Let's begin with the starting design, a 73-residue minibinder that lay against a PLAT domain-containing protein from a Deltaproteobacteria bacterium. All the structures and binding outcomes here were computed, not measured.

The target: MTLRGMVVQLNTGTARQAGTDDALYIGISGTAGGREFPLDVAWFDDFERRSRVKYVLGEVWEGDALAGARDPKMARSGWNDPSLFYVGFDAIDRVYLRKQSGRGERDDDAYELDEVEVRLYAESPRKRIFRCNTGIWLGTVYGTQVWLPEVSDADRSVTLRT

The starting binder: QDVLFKANVAGLPDEEVSNFIQKIVSETAEDLAKKILGPEAEKYDFWPQWQRIEKISDGRYIFRVTLLKEPIQ

The predicted pose of the binder on its target:
């Protein structure tokens, strides 16, 4: 069963300087391999303080049907399409969010994550949900990535702010 | 572009194997970017893809790491 799509709900914190100009990536991994997917869109102000943004990559289930992919230009080029990933949907065991750090000419632009939820979609209507809702900073002094635990159906009552 | 690395995860709990491999991949990708691009690395966004291509023995694997990159606008 192949991975077909990914929805990332990204909620940026409220602290002064919570946003970042650094890149953010969603990583998926398993023992057979993995890949990262950039979230940055060059013509859009990504990762702004207090923002609540949904990124849709590839195809997702809407009701009982797969919806067509959002325009790949919105989520970078066609190589950012989850369906091009070769590791099977069920072979994924970890999801993480990574902030770029240590880049070039300026100080680390730390990022305050409020909440993040990643939904993975397959060829079947099955979905897998991974979430971090404990608010954290990402950066050189805090650590540049966070693992997202998989959410059971019982945990569906925990609501991300949108 | 591509680089191979050997991973020895024998003795690790199963739930830690993926984290360990990803950590090595992250370090490998960063080193590769610096080595290939040097000062030009500041002009690119880059991120890894990795694939297990061989099982040498139980807990010993060969991975291929691919550096994906795109020019910063």
């Amino acid at each position: 069963m192949t991975l077909r799509g990914m929805v990332v709900q990204l909620n940026t914190g409220t602290a002064r300087q919570a946003g970042t100009d650094d890149a953010l990536y969603i990583g998926i991994s398993g023992t057979a391999g993995g890949r990262e997917f950039p979230l940055d869109v060059a013509w859009f102000d990504d990762f702004e303080r207090r923002s609540r943004v949904k990124y849709v990559l590839g195809e997702v289930w809407e009701g009982d049907a797969l919806a067509g992919a959002r325009d790949p230009k919105m989520a970078r080029s066609g190589w950012n399409d989850p369906s091009l990933f070769y590791v099977g949907f069920d072979a994924i065991d970890r999801v993480y969010l990574r902030k770029q750090s240590g880049r070039g000419e300026r100080d680390d632009d730390a990022y305050e994550l409020d909440e993040v939820e990643v939904r993975l979609y397959a060829e079947s209507p099955r979905k897998r949900i991974f979430r971090c809702n404990t608010g954290i900073w990402l950066g050189t002094v805090y650590g540049t990535q966070v693992w997202l635990p998989e959410v059971s159906d019982a945990d569906r009552s925990v609501t991300l702010r949108t | 572009q591509d680089v191979l690395f050997k991973a020895n995860v024998a003795g690790l709990p199963d739930e830690e194997v993926s984290n360990f491999i990803q950590k090595i991949v992250s370090e490998t990708a960063e080193d590769l970017a610096k080595k290939i691009l040097g000062p030009e690395a500041e002009k690119y966004d880059f991120w890894p893809q990795w694939q297990r291509i061989e099982k040498i023995s139980d807990g010993r694997y060969i991975f291929r790491v691919t550096l994906l990159k795109e020019p910063i606008q």

The binder's second strand paired with a target strand, Pro48, Trp50 and Arg52 making backbone hydrogen bonds to the target's Glu36, Gly34 and Ala32. Binder Trp47 rested on the target's Tyr25, Glu36, Pro38 and Trp79. Alongside, the first helix presented Ser18, Asn19 and Gln22 to the target's sheet.

## Step 1: Ser18 and Glu42

Computed against the starting binder, serine 18 to threonine with glutamate 42 to proline was flat for binding. Position 18 traded hydrogen bonds to the target's Ser29 and Asp93 for contact with Arg94, while the proline met target Gly104. Neither swap was kept.

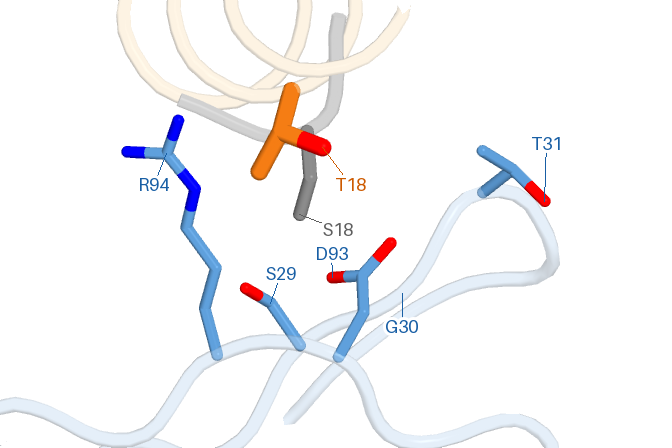
Serine 18 to threonine near target Ser29, Asp93 and Arg94, with the old side chain gray, the new one orange and target residues blue. In every panel, a dashed line is a polar contact in that particular model; only those that persist from model to model count as bonds in the text.

## Step 2: Ile21, Arg52 and Ile72

The binder with isoleucine 21 to methionine, arginine 52 to lysine and isoleucine 72 to valine was predicted to underperform the parent sequence, meaning the best design so far. Lys52 preserved arginine's contacts, and position 21 lost only a faint touch on target Thr31. The contacts don't explain the drop, and the swaps were discarded.

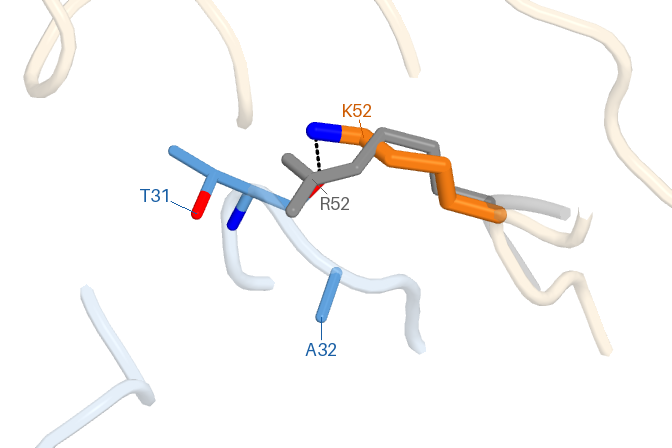
Arginine 52 to lysine beside target Thr31 and Ala32.

## Step 3: Ser26, Gln49 and Leu68

Changing serine 26 to glycine, glutamine 49 to leucine and leucine 68 to isoleucine sharply decreased predicted affinity. Gln49 and Leu68 had both leaned on target Arg35, and glycine can loosen a helix. But this rejected variant could not be placed reliably, so the cause stayed open.

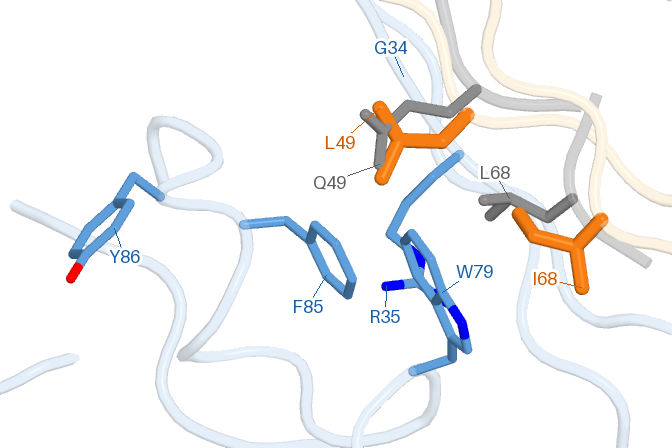
Glutamine 49 to leucine and leucine 68 to isoleucine around target Arg35, Trp79 and Tyr86.

## Step 4: Asn19 and Phe46

Asparagine 19 to threonine with phenylalanine 46 to valine came out positive for computed binding. Thr19 gave up the target's Arg94 but stayed against its Trp147. Where Phe46 had only grazed target Tyr25 and Arg98, Val46 made backbone hydrogen bonds to both, perhaps because a smaller side chain let the strand approach. Both swaps entered the parent sequence, their contributions unseparated.

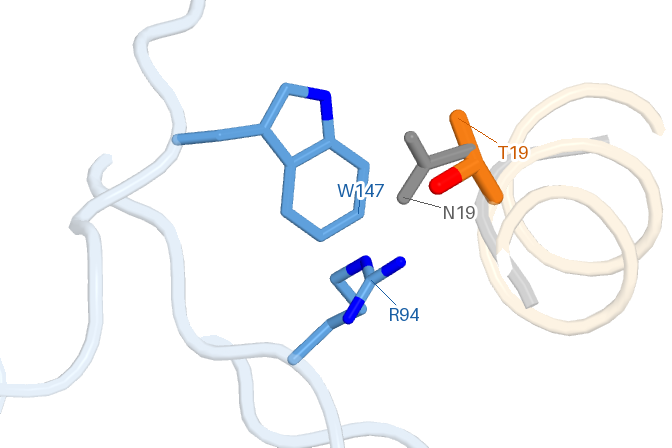
Asparagine 19 to threonine beside target Arg94 and Trp147.

## Step 5: Ser26 and Glu42

With serine 26 to glutamine and glutamate 42 to proline, the binder matched the parent sequence in predicted binding. The longer Gln26 reached target Glu36 with a new hydrogen bond, and proline lay against target Arg103 as glutamate had. Neither went forward here.

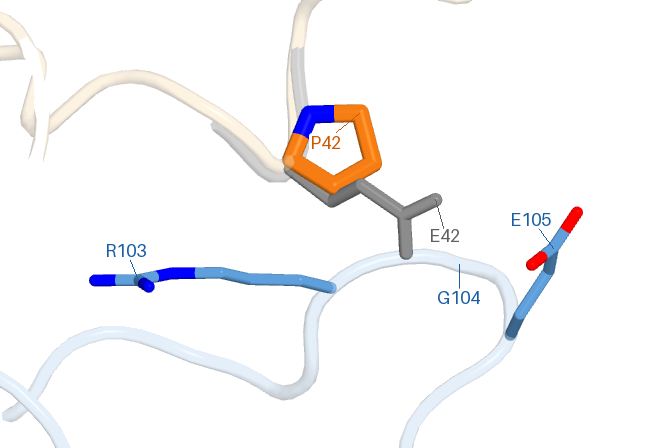
Glutamate 42 to proline near target Arg103, Gly104 and Glu105.

## Step 6: Ser18, Glu42 and Gln49

Swapping serine 18 to isoleucine, glutamate 42 to asparagine and glutamine 49 to methionine greatly lowered modelled affinity, and the set was dropped. Isoleucine's side chain cannot make serine's hydrogen bonds to target Ser29 and Asp93. With no dependable model of this complex, though, that was only a possible cause.

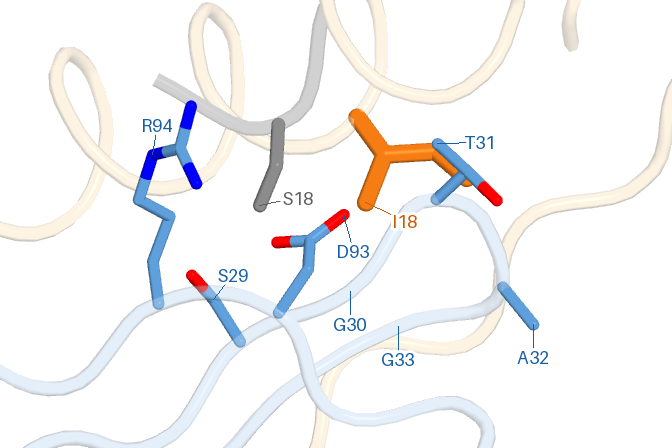
Serine 18 to isoleucine, laid onto the earlier design's pose, near target Ser29, Gly30 and Asp93.

## Step 7: Ser18, Glu42 and Phe63

Serine 18 to threonine, glutamate 42 to proline and phenylalanine 63 to tyrosine were together positive for predicted binding, and all were kept. Thr18 retained the hydrogen bond to target Asp93, exchanged the one to Ser29 for Thr31's backbone, and packed more broadly. Pro42 added a backbone bond to target Arg103.

Phe63 had only skimmed the surface, but Tyr63, with its added hydroxyl, bonded to the backbone of target Thr31. Recall that the other two swaps were flat in step 1. That points toward tyrosine, although the parent sequence had changed in between.

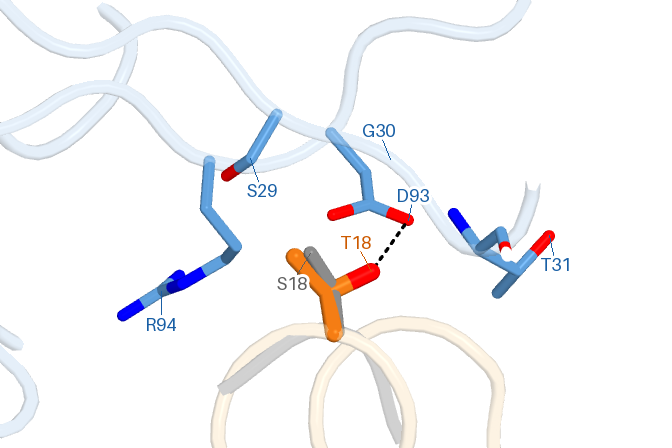
Serine 18 to threonine among target Ser29, Thr31, Asp93 and Arg94.

## Step 8: Val46 and Arg52

The binder with valine 46 to methionine and arginine 52 to glutamine was predicted to match the parent sequence, which stayed in place. Both positions held their backbone bonds, to target Arg98 and Ala32 respectively, and added bonds to Tyr25 and Thr31. Reliance on the backbone may explain this tolerance.

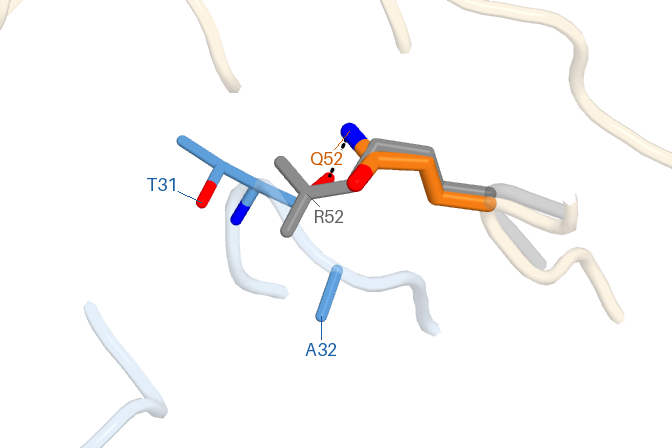
Arginine 52 to glutamine beside target Thr31 and Ala32.

## Step 9: Pro42, Trp47 and Tyr63

Changing proline 42 to glycine, tryptophan 47 to tyrosine and tyrosine 63 to leucine cut expected affinity steeply, and none was retained. The swaps freed a loop beside target Arg103, shrank the ring against Pro38 and Trp79, and removed the hydroxyl facing Thr31. Any might have mattered, and no trustworthy arrangement emerged to tell us which.

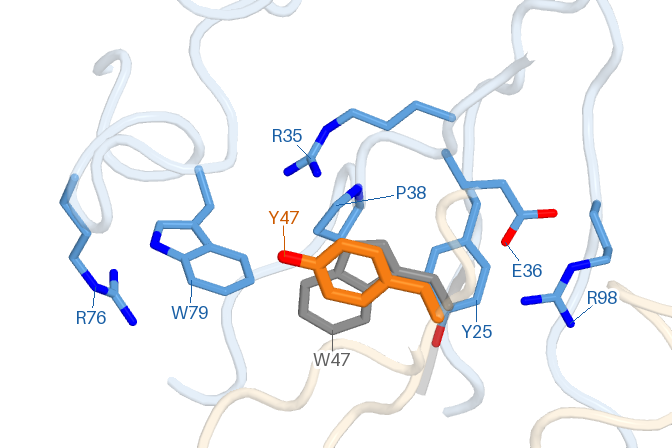
Tryptophan 47 to tyrosine near target Tyr25, Pro38 and Trp79.

## Step 10: Trp47 and Arg64

Tryptophan 47 to glycine with arginine 64 to lysine was strongly negative for computed binding and was rejected. Glycine lost target Tyr25 and scarcely reached Glu36, Pro38 or Trp79, while binder Val46 lost its bond to target Arg98. Position 64 had no stable contact either way, so the missing tryptophan was the likelier cause.

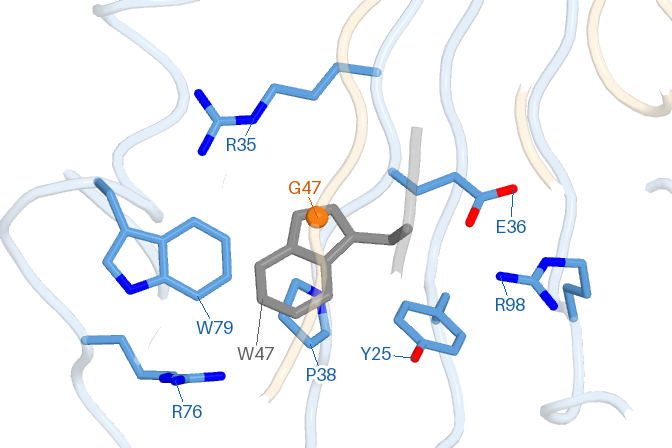
Tryptophan 47 to glycine near target Tyr25, Glu36, Pro38 and Trp79.

## Step 11: Gln22, Lys69 and Glu70

The binder with glutamine 22 to glutamate, lysine 69 to phenylalanine and glutamate 70 to arginine fell far below the parent sequence in predicted binding and was set aside. Gln22 had lain on target Tyr96 and Trp147 and bonded to Gln145, while Glu70 had touched target Trp79. Every swap altered charge, and the variant's placement was too uncertain to assign blame.

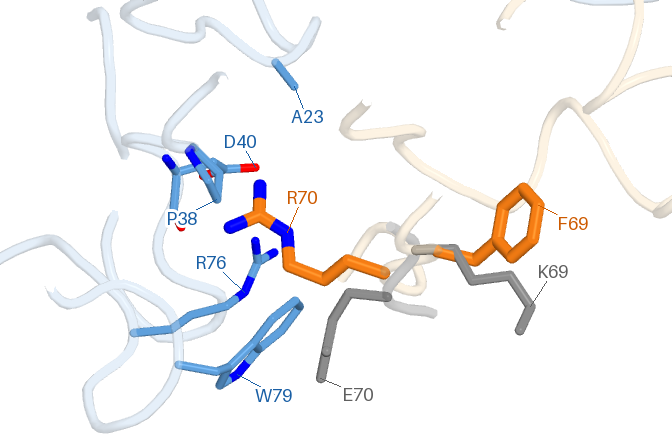
Glutamate 70 to arginine and lysine 69 to phenylalanine, laid onto the earlier design's pose, near target Asp40, Arg76 and Trp79.

## Step 12: Ser26 and Ala29

Within the helix, serine 26 to glutamine and alanine 29 to methionine increased predicted affinity, and both were carried forward. Gln26 again made the hydrogen bond to target Glu36 that serine lacked, but that bond had come without a gain in step 5. Position 29 had no lasting target contact before or after, so the contacts don't fully explain this improvement.

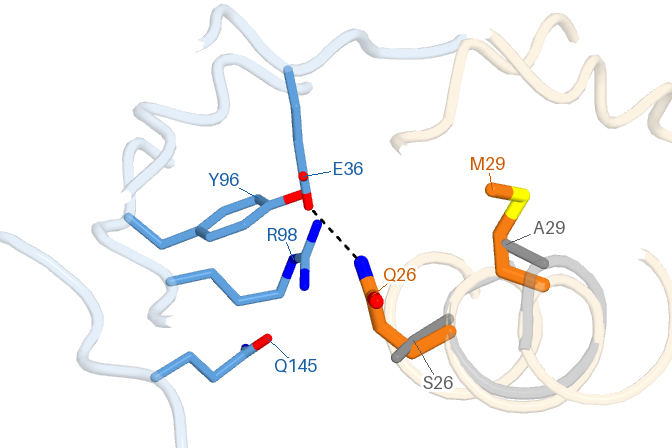
Serine 26 to glutamine and alanine 29 to methionine near target Glu36, Tyr96 and Arg98.

## Step 13: Gln49 and Glu70

Computed against the parent sequence, glutamine 49 to methionine with glutamate 70 to aspartate was flat for binding. Met49 stayed on target Arg35 and also reached Tyr86, while position 70 remained at the fringe. Neither swap was adopted.

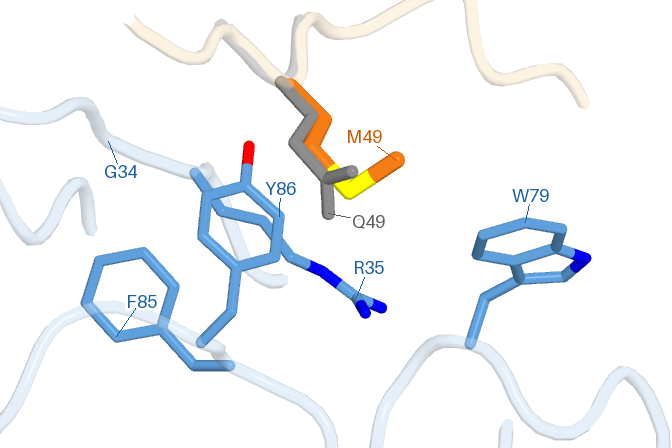
Glutamine 49 to methionine beside target Arg35 and Tyr86.

## Step 14: Trp47 and Gln49

The binder with tryptophan 47 to methionine and glutamine 49 to arginine matched the parent sequence in modelled binding and did not replace it. Met47 covered target Tyr25, Glu36 and Pro38 as tryptophan had, plus Trp79, and Arg49 still lay along target Arg35. A long, flexible hydrophobic side chain could apparently stand in for the ring.

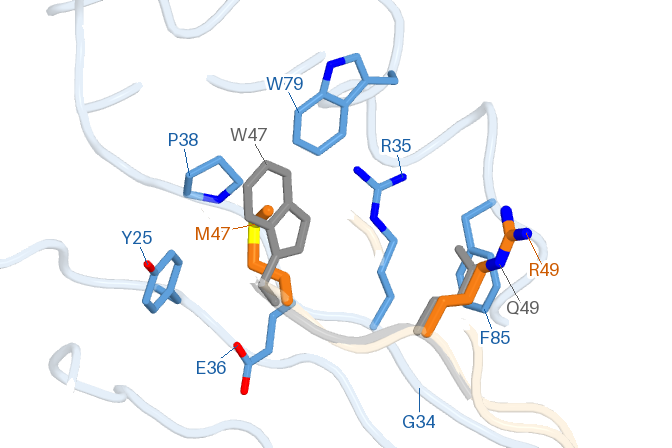
Tryptophan 47 to methionine and glutamine 49 to arginine near target Tyr25, Arg35, Pro38 and Trp79.

## Step 15: Pro48 and Arg52

Changing proline 48 to valine and arginine 52 to alanine left predicted affinity about the same, so the parent sequence stood. Alanine lost the hydrogen bond to target Thr31, but backbone pairing with Glu36 and Ala32 survived, which probably mattered more.

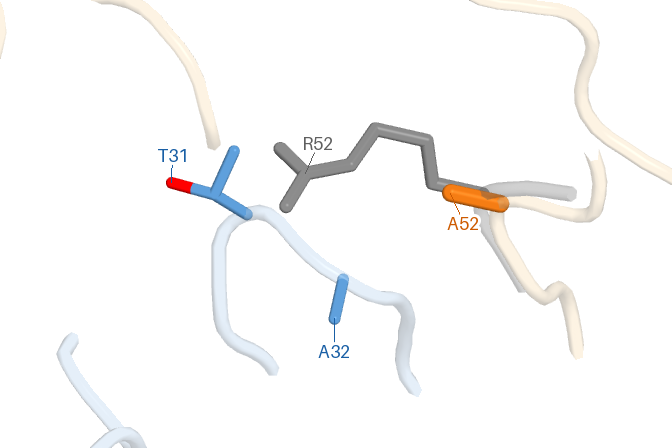
Arginine 52 to alanine beside target Thr31 and Ala32.

## Step 16: Asp45, Gln51 and Leu68

Aspartate 45 to asparagine, glutamine 51 to glycine and leucine 68 to phenylalanine were heavily negative for computed binding and were dropped. Position 45 lost its salt bridge to target Arg103, and position 51 its contact with target Tyr86, while Phe68 stayed against target Arg35. Either loss, or a strand made floppier by glycine, could have contributed.

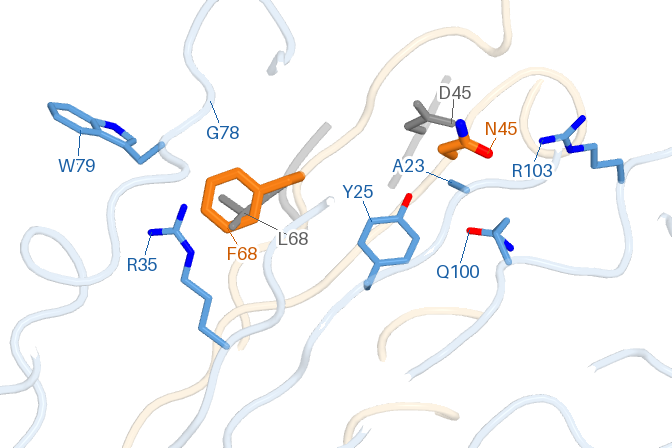
Aspartate 45 to asparagine and leucine 68 to phenylalanine near target Tyr25, Arg35 and Arg103.

## What this target wants

The best design came from step 12 and was predicted to bind far better than the start. It carried Thr18, Thr19, Gln26, Met29, Pro42, Val46 and Tyr63.

Its sequence: QDVLFKANVAGLPDEEVTTFIQKIVQETMEDLAKKILGPEAPKYDVWPQWQRIEKISDGRYIYRVTLLKEPIQ

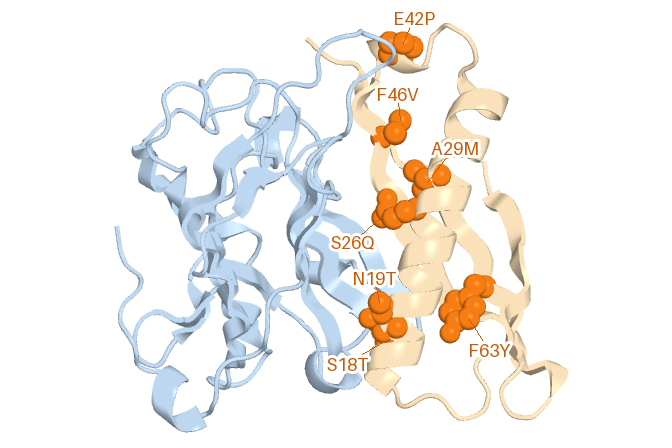
The final complex, with the target pale blue, the binder pale orange and side chains that differ from the start as orange spheres.

So what should you take away? The predictions favored a binder strand paired with the target's Ala32, Gly34 and Glu36, with some freedom of side chain at binder positions 46, 48 and 52. Position 47 suited tryptophan or methionine over target Tyr25 and Pro38, and position 49 accepted glutamine, methionine or arginine along target Arg35.

They also favored hydroxyls at binder positions 18 and 63 near target Thr31, threonine at 19 against target Trp147, glutamines at 22 and 26 reaching target Gln145 and Glu36, and aspartate at 45 facing target Arg103.

They disfavored designs that put glycine into the pairing strand, removed those hydroxyls, or changed the charge at binder positions 22 or 45. Those swaps all came in company, so each warning remains an inference.